Comparing antibody variants against a helix-turn-helix regulator

The target is a bacterial helix-turn-helix transcriptional regulator: MAKIKASSHEKNFDESEHNAQGRDMANCPVTTAINVIGGKWKVIILYQLRGQTLRFGELKRVIPKITQKMLTQQLRELEKDKLVKRVVYAEVPPKVEYTSTELAEKLNPALDLLCAWGSEYEKAHQSE

The starting binder is an antibody Fv: VH: QITLKESGPTLVKPTQTLTLTCTVSGFSLTDGSVHWIRQPPGKALEWLGVIWEDDDKDYNAAFMSRLTITKDNSKNQVVLTMNNMDPVDTATYYCARASDATGTLFYWGQGTLVTVSS VL: DIQMTQSPSSLSASVGDRVTITCKASQDISKRLAWYQQKPGKAPKLLIYDATIRFTGVPDRFSGSGYGTDFTFTISSLQPEDIATYFCQQGKSHRLTFGQGTKLEIK

Predicted starting complex, target first:
């Protein structure tokens, strides 16, 4: 299991600060992040939407292991959580485009770090 | 141009098994889902089920015990099989293509009326 | 399953009238609502999707509104060719459900 030693959490869970804001130290904001973007597909979808707008079919093609049923469900959840904007155009068939929201774009540096960490993990396990 | 067309028997006796075939063109069954819907004469539309591109299926619970949906991707065919037909199953049966992004049935077959009587 | 309750079940109106049909969902479906027109002996024809967006080729006298659980379909000026049954359909769940329909007749 990877250790979490991020200095960005240095003071946000001090008991005195936490109590003043009504937040328990056991409820770290990383828990909120996991509840929102956790699971196999949401981070992958958000990664693919970095800097671009994609149609439903284009997302399916760049994430070939996801099923259409799952992609539909994941996109609806991301839209409900305001991480994805959905724009619908009157065409045949209907054209539906997805893009990251400003809130979701704040995740981009974290997605880059996850990618870098994934690379380090692969290197550490190549010789075994 | 996307099209769907239902074919099969128009008359079935009670207790017999109904088999209907939906032949599609203009899209691949490996890229899309197909739904089955029926409509008893003068009544509301009833959703029967869906077959997804990866052969996953969902069925209306009311029909689940006697309903099977299959497909053959190379023949562009989706097949509905419903066992133990009863006169109350008399209806027009439709296959349809959904826009999965909107949950909307934007292409319908013309439908086929199936009558269940002695 | 999500239940769709449509009203009225039938409606008589004159050419030129404004016609309004409502649809209620048993739970929040956001904007995932479609409206269909069905003429006798024909398959349903999509008119409105995503609650408000007209499908290609649909005249602008047809419109939809709503969000969440309460939805409205409007024909701004009824034409003779609009005689049909109209259905709503939720697409929030993969297990699609339909309203019972509204039969529209010309007086």

All structures and outcomes here are computed, and none comes from a binding experiment. Antibody residues carry H: or L: for the heavy or light chain, target residues have no prefix, and numbering is sequential along each chain.

The site includes a helix bearing Gln68, Lys69, Thr72, Arg76 and Glu79, a strand with Arg86 and Val88, and a loop with Val92 and Pro94. Each trial makes one substitution in the template, the best design so far.

Q: Does L:His94Asp reduce binding to the target?

A: Yes, it reduces predicted binding. In CDR-L3, L:His94 only grazes Lys69 and Arg76. An acid might seem suited to those neighbours, but the variant cannot be placed reliably on the target, so the cause is unclear.

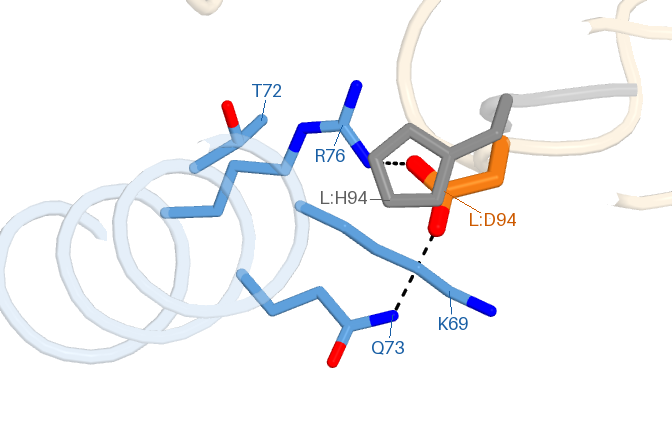
L:His94Asp is shown with the old side chain in gray, the new in orange, and target residues Lys69, Thr72, Gln73 and Arg76 in blue. These views use one predicted model apiece and draw its polar contacts as dashes; a bond that most other predictions lack is treated as absent in the text.

Q: A colleague thinks L:His94Ala binds more poorly than the template. Is that so?

A: Yes, the prediction agrees. Alanine removes the ring that brushes Lys69 and Arg76, and the binding geometry is again uncertain. This suggests that aspartate's charge is not the whole explanation for the previous result.

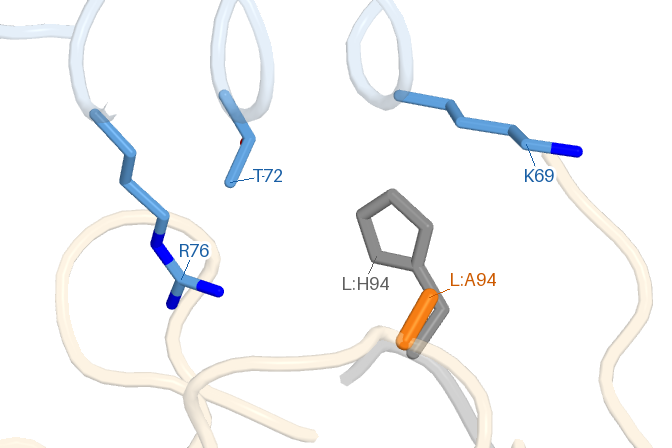
L:His94Ala is shown with Lys69, Thr72 and Arg76.

Q: Would you keep H:Asp100Asn or drop it?

A: Drop it; predicted binding suffers. This CDR-H3 aspartate lightly touches Phe56, Gln68, Thr72 and Arg76. Asparagine is similar in shape but neutral, so the charge may matter, though there is no dependable model of the new contacts.

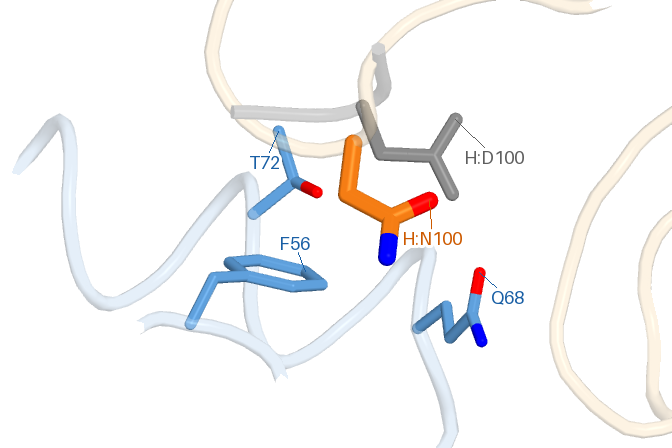
H:Asp100Asn is laid onto the template's pose beside Phe56, Gln68 and Thr72.

Q: Does H:Gly32Tyr bind less or more avidly than the template?

A: Less avidly, by prediction. The CDR-H1 glycine sits just within reach of Gln68. There may be no room for a large ring, but the variant's placement is too uncertain to tell.

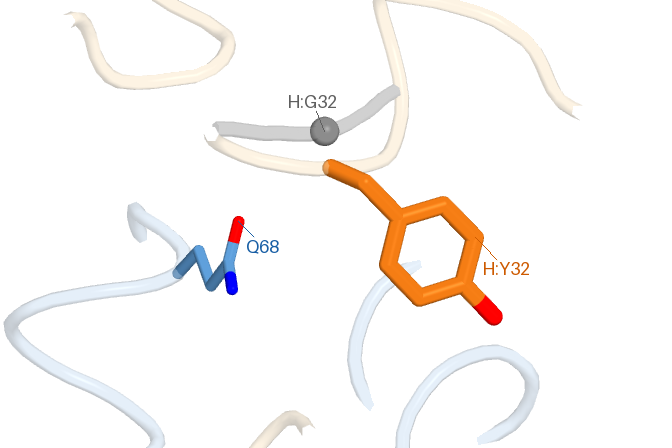
H:Gly32Tyr is shown with Gln68.

Q: Does L:Lys92Glu weaken binding?

A: No, it greatly strengthens predicted binding, and the variant becomes the template. Either residue at this CDR-L3 position hydrogen-bonds to Arg76 through its backbone, and elsewhere H:Ser99 loses contact with Pro94. No new contact explains the gain. The likely cause is electrostatic, since a negative charge replaces a positive one near Arg76.

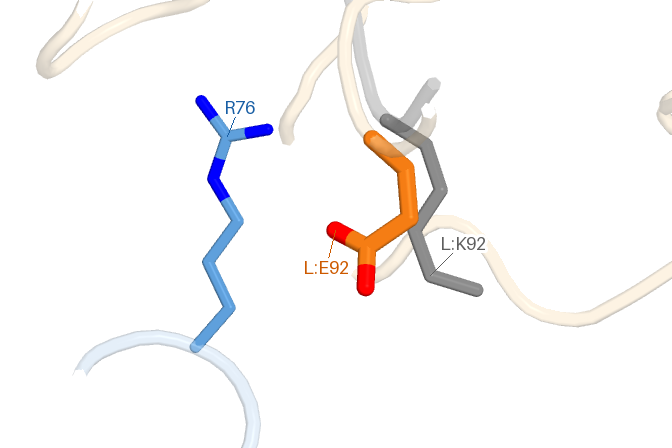
L:Lys92Glu is shown with Arg76.

Q: Is my colleague justified in expecting poorer binding from H:Asp100Tyr?

A: Yes, modelled binding is poorer. In the current template, the aspartate rests against Phe56 and its backbone bonds to Arg76. Tyrosine keeps both contacts and adds packing and a hydrogen bond with Gln68. However, H:Ala101 loses Phe56, L:Ile53 loses Ala90 and L:His94 loses Lys69. Like asparagine, tyrosine also removes a possibly useful charge.

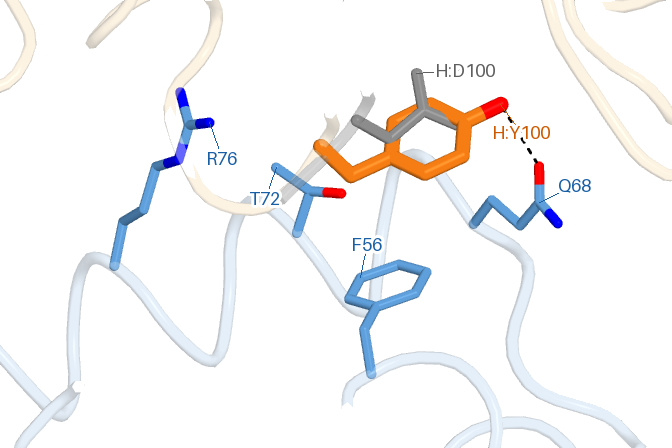
H:Asp100Tyr is shown with Phe56, Gln68, Thr72 and Arg76.

Q: Should L:Asp50Gly be kept or dropped?

A: Dropped; predicted binding suffers badly. L:Asp50 in CDR-L2 forms a salt bridge with Arg86. Glycine has no side chain to replace it, and the variant finds no convincing fit.

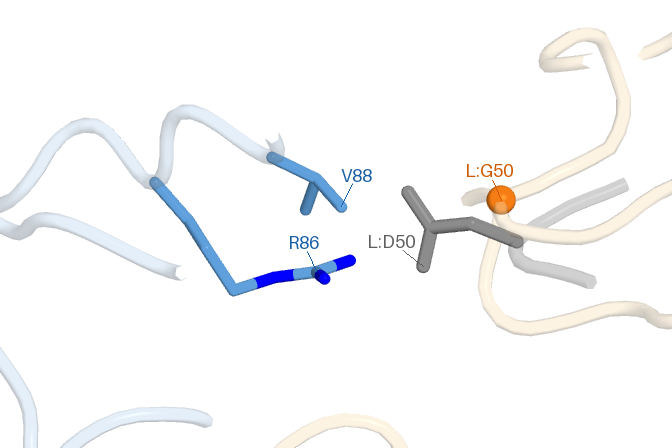
L:Asp50Gly is shown with Arg86 and Val88.

Q: Is binding less or more avid with L:Asp50Leu?

A: Far less avid, as computed. Leucine is roughly aspartate's size but cannot pair with Arg86, and no reliable complex emerges. Filling the space is apparently no substitute for the charge.

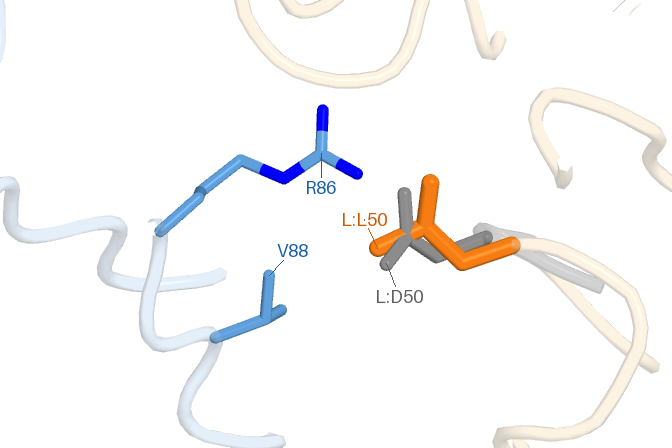
L:Asp50Leu is shown with Arg86 and Val88.

Q: Does L:Arg32Glu reduce binding?

A: No, predicted binding holds, and the template stays as it is. This CDR-L1 arginine pairs with Glu79 but lies near the like charges of Arg76 and Arg86. Glutamate reverses the arrangement, bridging to both arginines while sitting close to Glu79. Along with several contact changes elsewhere, the gains and losses seem to cancel.

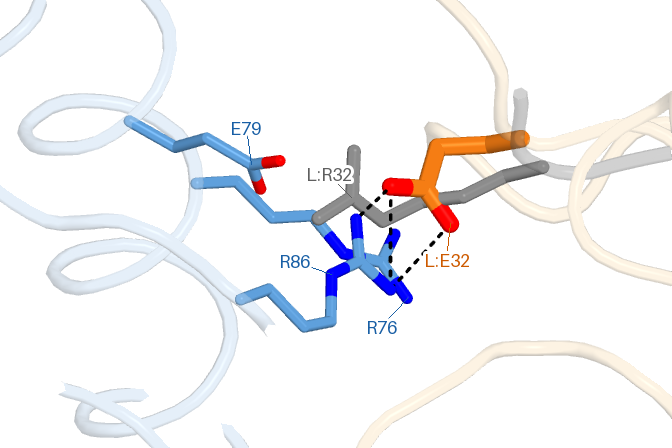
L:Arg32Glu is shown with Arg76, Glu79 and Arg86.

Q: My colleague suspects that L:His94Pro binds more poorly. Do you agree?

A: No, computed binding is comparable, and the template keeps histidine. By now L:His94 lies against Lys69 and Thr72 and hydrogen-bonds to the Lys69 backbone. Proline makes no lasting contact, and H:Ala101 loses Phe56, so the contacts do not explain the tie.

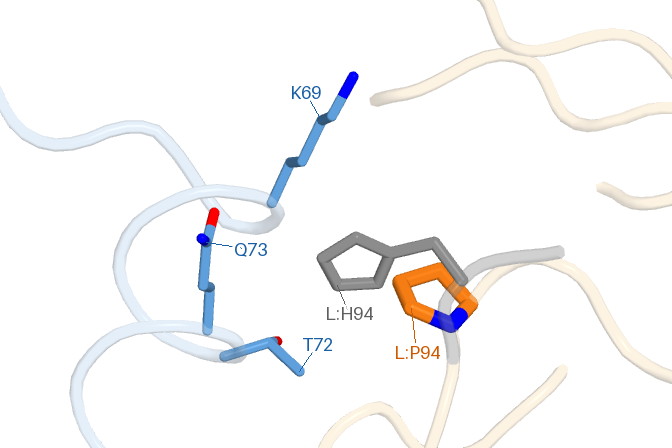
L:His94Pro is shown with Lys69, Thr72 and Gln73.

Q: Would you keep or drop L:Lys31Tyr?

A: Keep it; predicted binding improves, and it joins L:Glu92 in the template. The CDR-L1 lysine has no stable partner, whereas tyrosine packs against Glu79 and Arg86 and hydrogen-bonds to both. Its hydroxyl can donate and accept, which plausibly suits this mixed pair, and shedding a positive charge may also help. Elsewhere, L:Arg32 no longer crowds Arg86, H:Glu53 meets Lys60 and the H:Asp100 backbone bonds to Thr72, while L:Ile53 loses Ala90.

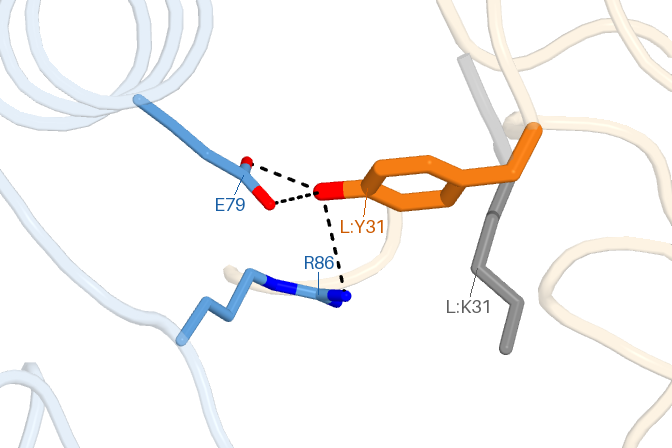
L:Lys31Tyr is shown with Glu79 and Arg86.

Q: Would H:Asp54Glu bind less or more avidly?

A: Less avidly, the model predicts. The longer CDR-H2 side chain still touches Thr67 and gains a salt bridge to Lys60, while H:Trp52 picks up Gln68 and H:Phe106 picks up Pro93. But H:Glu53 stops packing against Lys60, and H:Asp100 loses its bond to Thr72. The new bridge may cost more than it brings.

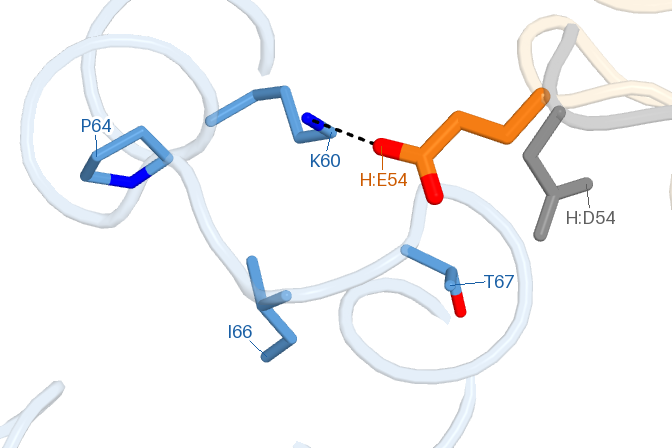
H:Asp54Glu is shown with Lys60, Pro64, Ile66 and Thr67.

Q: Does L:His94Phe lower binding?

A: No, it raises predicted binding and enters the template. Both rings lie against Lys69 and Thr72, and H:Trp52 gains contact with Gln68. The more hydrophobic phenylalanine probably makes a better match for the lysine's carbon chain and the threonine's methyl group.

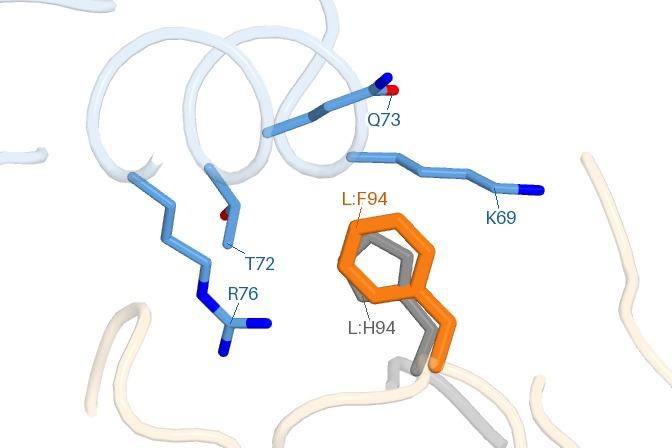
L:His94Phe is shown with Lys69, Thr72, Gln73 and Arg76.

Q: Is it true, as my colleague thinks, that H:Trp52Tyr binds more poorly?

A: No, predicted binding is similar, and tryptophan stays. In CDR-H2 it covers Gln68 and Lys69, while the smaller tyrosine reaches only Lys69. The Gln68 contact therefore appears dispensable at this position.

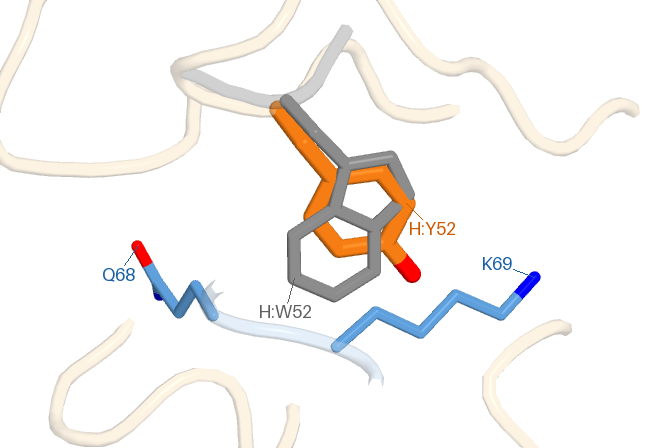
H:Trp52Tyr is shown with Gln68 and Lys69.

Q: Is L:Gly91Ala one to keep or to drop?

A: Either way; computed binding hardly shifts, and the template retains glycine. This CDR-L3 residue bonds to Arg76 through its backbone, which alanine does too. L:Phe55 gains contact with Val92, while L:Arg32 loses its salt bridge to Glu79.

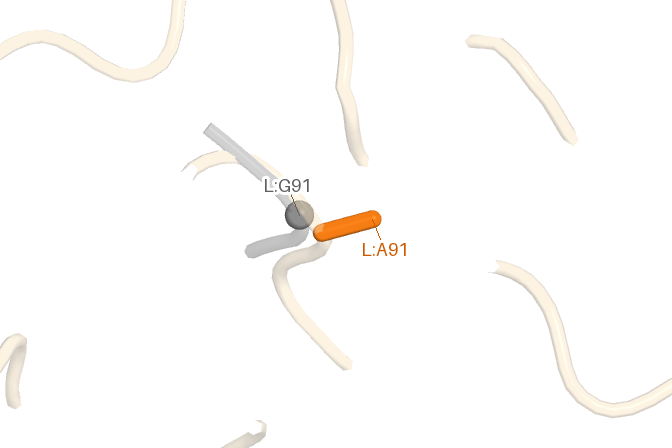
L:Gly91Ala is shown with no target residue close enough to draw.

Q: Does L:Phe94Asp bind less or more avidly than the template?

A: Less avidly, in the prediction. Aspartate stays against Lys69 and forms a salt bridge with it, but gives up Thr72. Lys69 already has acidic partners in H:Asp56 and H:Asp58, so another may be worth less than the ring's packing.

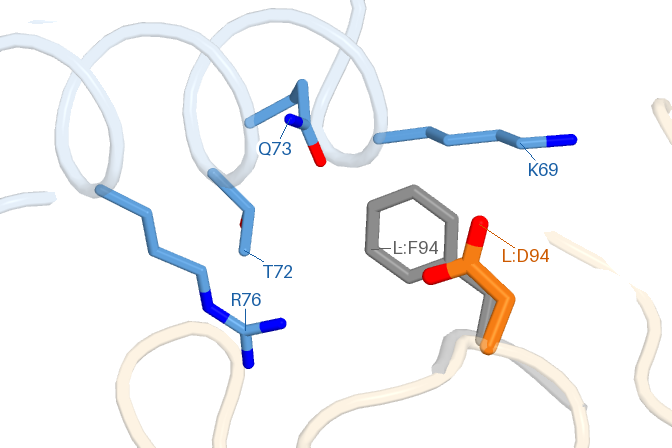
L:Phe94Asp is shown with Lys69, Thr72, Gln73 and Arg76.

Q: Does L:Asp50Tyr reduce binding?

A: Yes, predicted binding falls sharply. Tyrosine trades the Arg86 salt bridge for contact with Val88 and Val96, and L:Tyr31 stops packing against Glu79. As with glycine and leucine, the missing carboxylate is the likeliest cause.

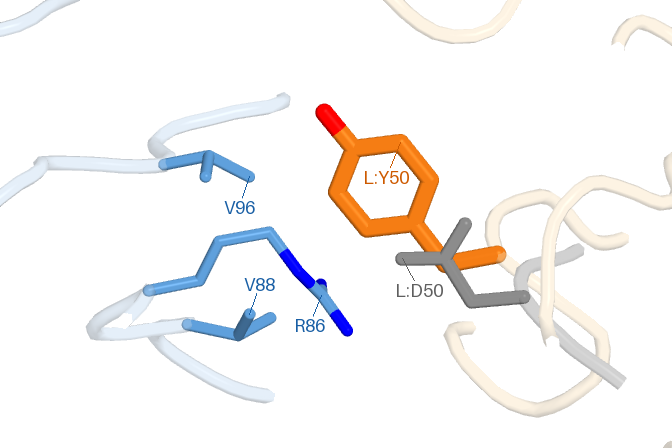
L:Asp50Tyr is shown with Arg86, Val88 and Val96.

The best design combines L:Lys92Glu, L:Lys31Tyr and L:His94Phe, and is predicted to bind far better than the start, with a confidently modelled interface: VH: QITLKESGPTLVKPTQTLTLTCTVSGFSLTDGSVHWIRQPPGKALEWLGVIWEDDDKDYNAAFMSRLTITKDNSKNQVVLTMNNMDPVDTATYYCARASDATGTLFYWGQGTLVTVSS VL: DIQMTQSPSSLSASVGDRVTITCKASQDISYRLAWYQQKPGKAPKLLIYDATIRFTGVPDRFSGSGYGTDFTFTISSLQPEDIATYFCQQGESFRLTFGQGTKLEIK

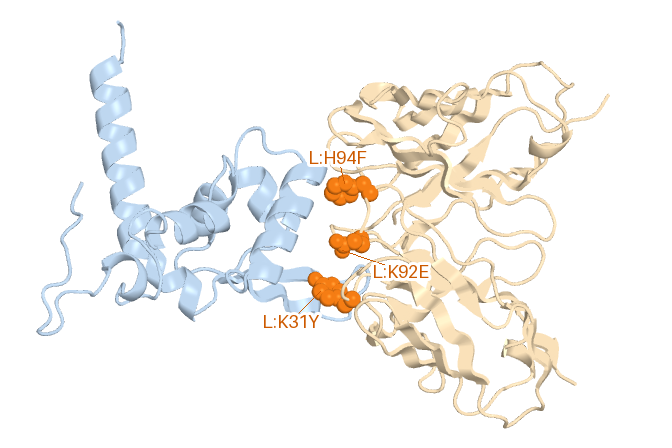
The final complex is shown with the target in pale blue, the binder in pale orange and the side chains that differ from the start as orange spheres.

For this target, the predictions favor acids placed against its basic residues: L:Asp50 at Arg86, L:Glu92 near Arg76, H:Asp56 and H:Asp58 at Lys69, and H:Glu53 at Lys60. They also favor aromatic rings alongside those charges, with polar L:Tyr31 at Glu79 and Arg86 and nonpolar L:Phe94 against Lys69 and Thr72. H:Ala101, H:Phe106 and L:Tyr49 cover the hydrophobic Phe56, Pro94 and Val88, although no trial varies them or the acids facing Lys69 and Lys60.

There is some latitude at H:Trp52, L:Arg32 and L:Gly91. The predictions argue most strongly against replacing L:Asp50, and also against neutralizing H:Asp100, putting tyrosine at H:Gly32, lengthening H:Asp54, or using alanine or aspartate in place of L:Phe94. An extra salt bridge does not by itself improve predicted binding, so weigh each one against the contacts it displaces.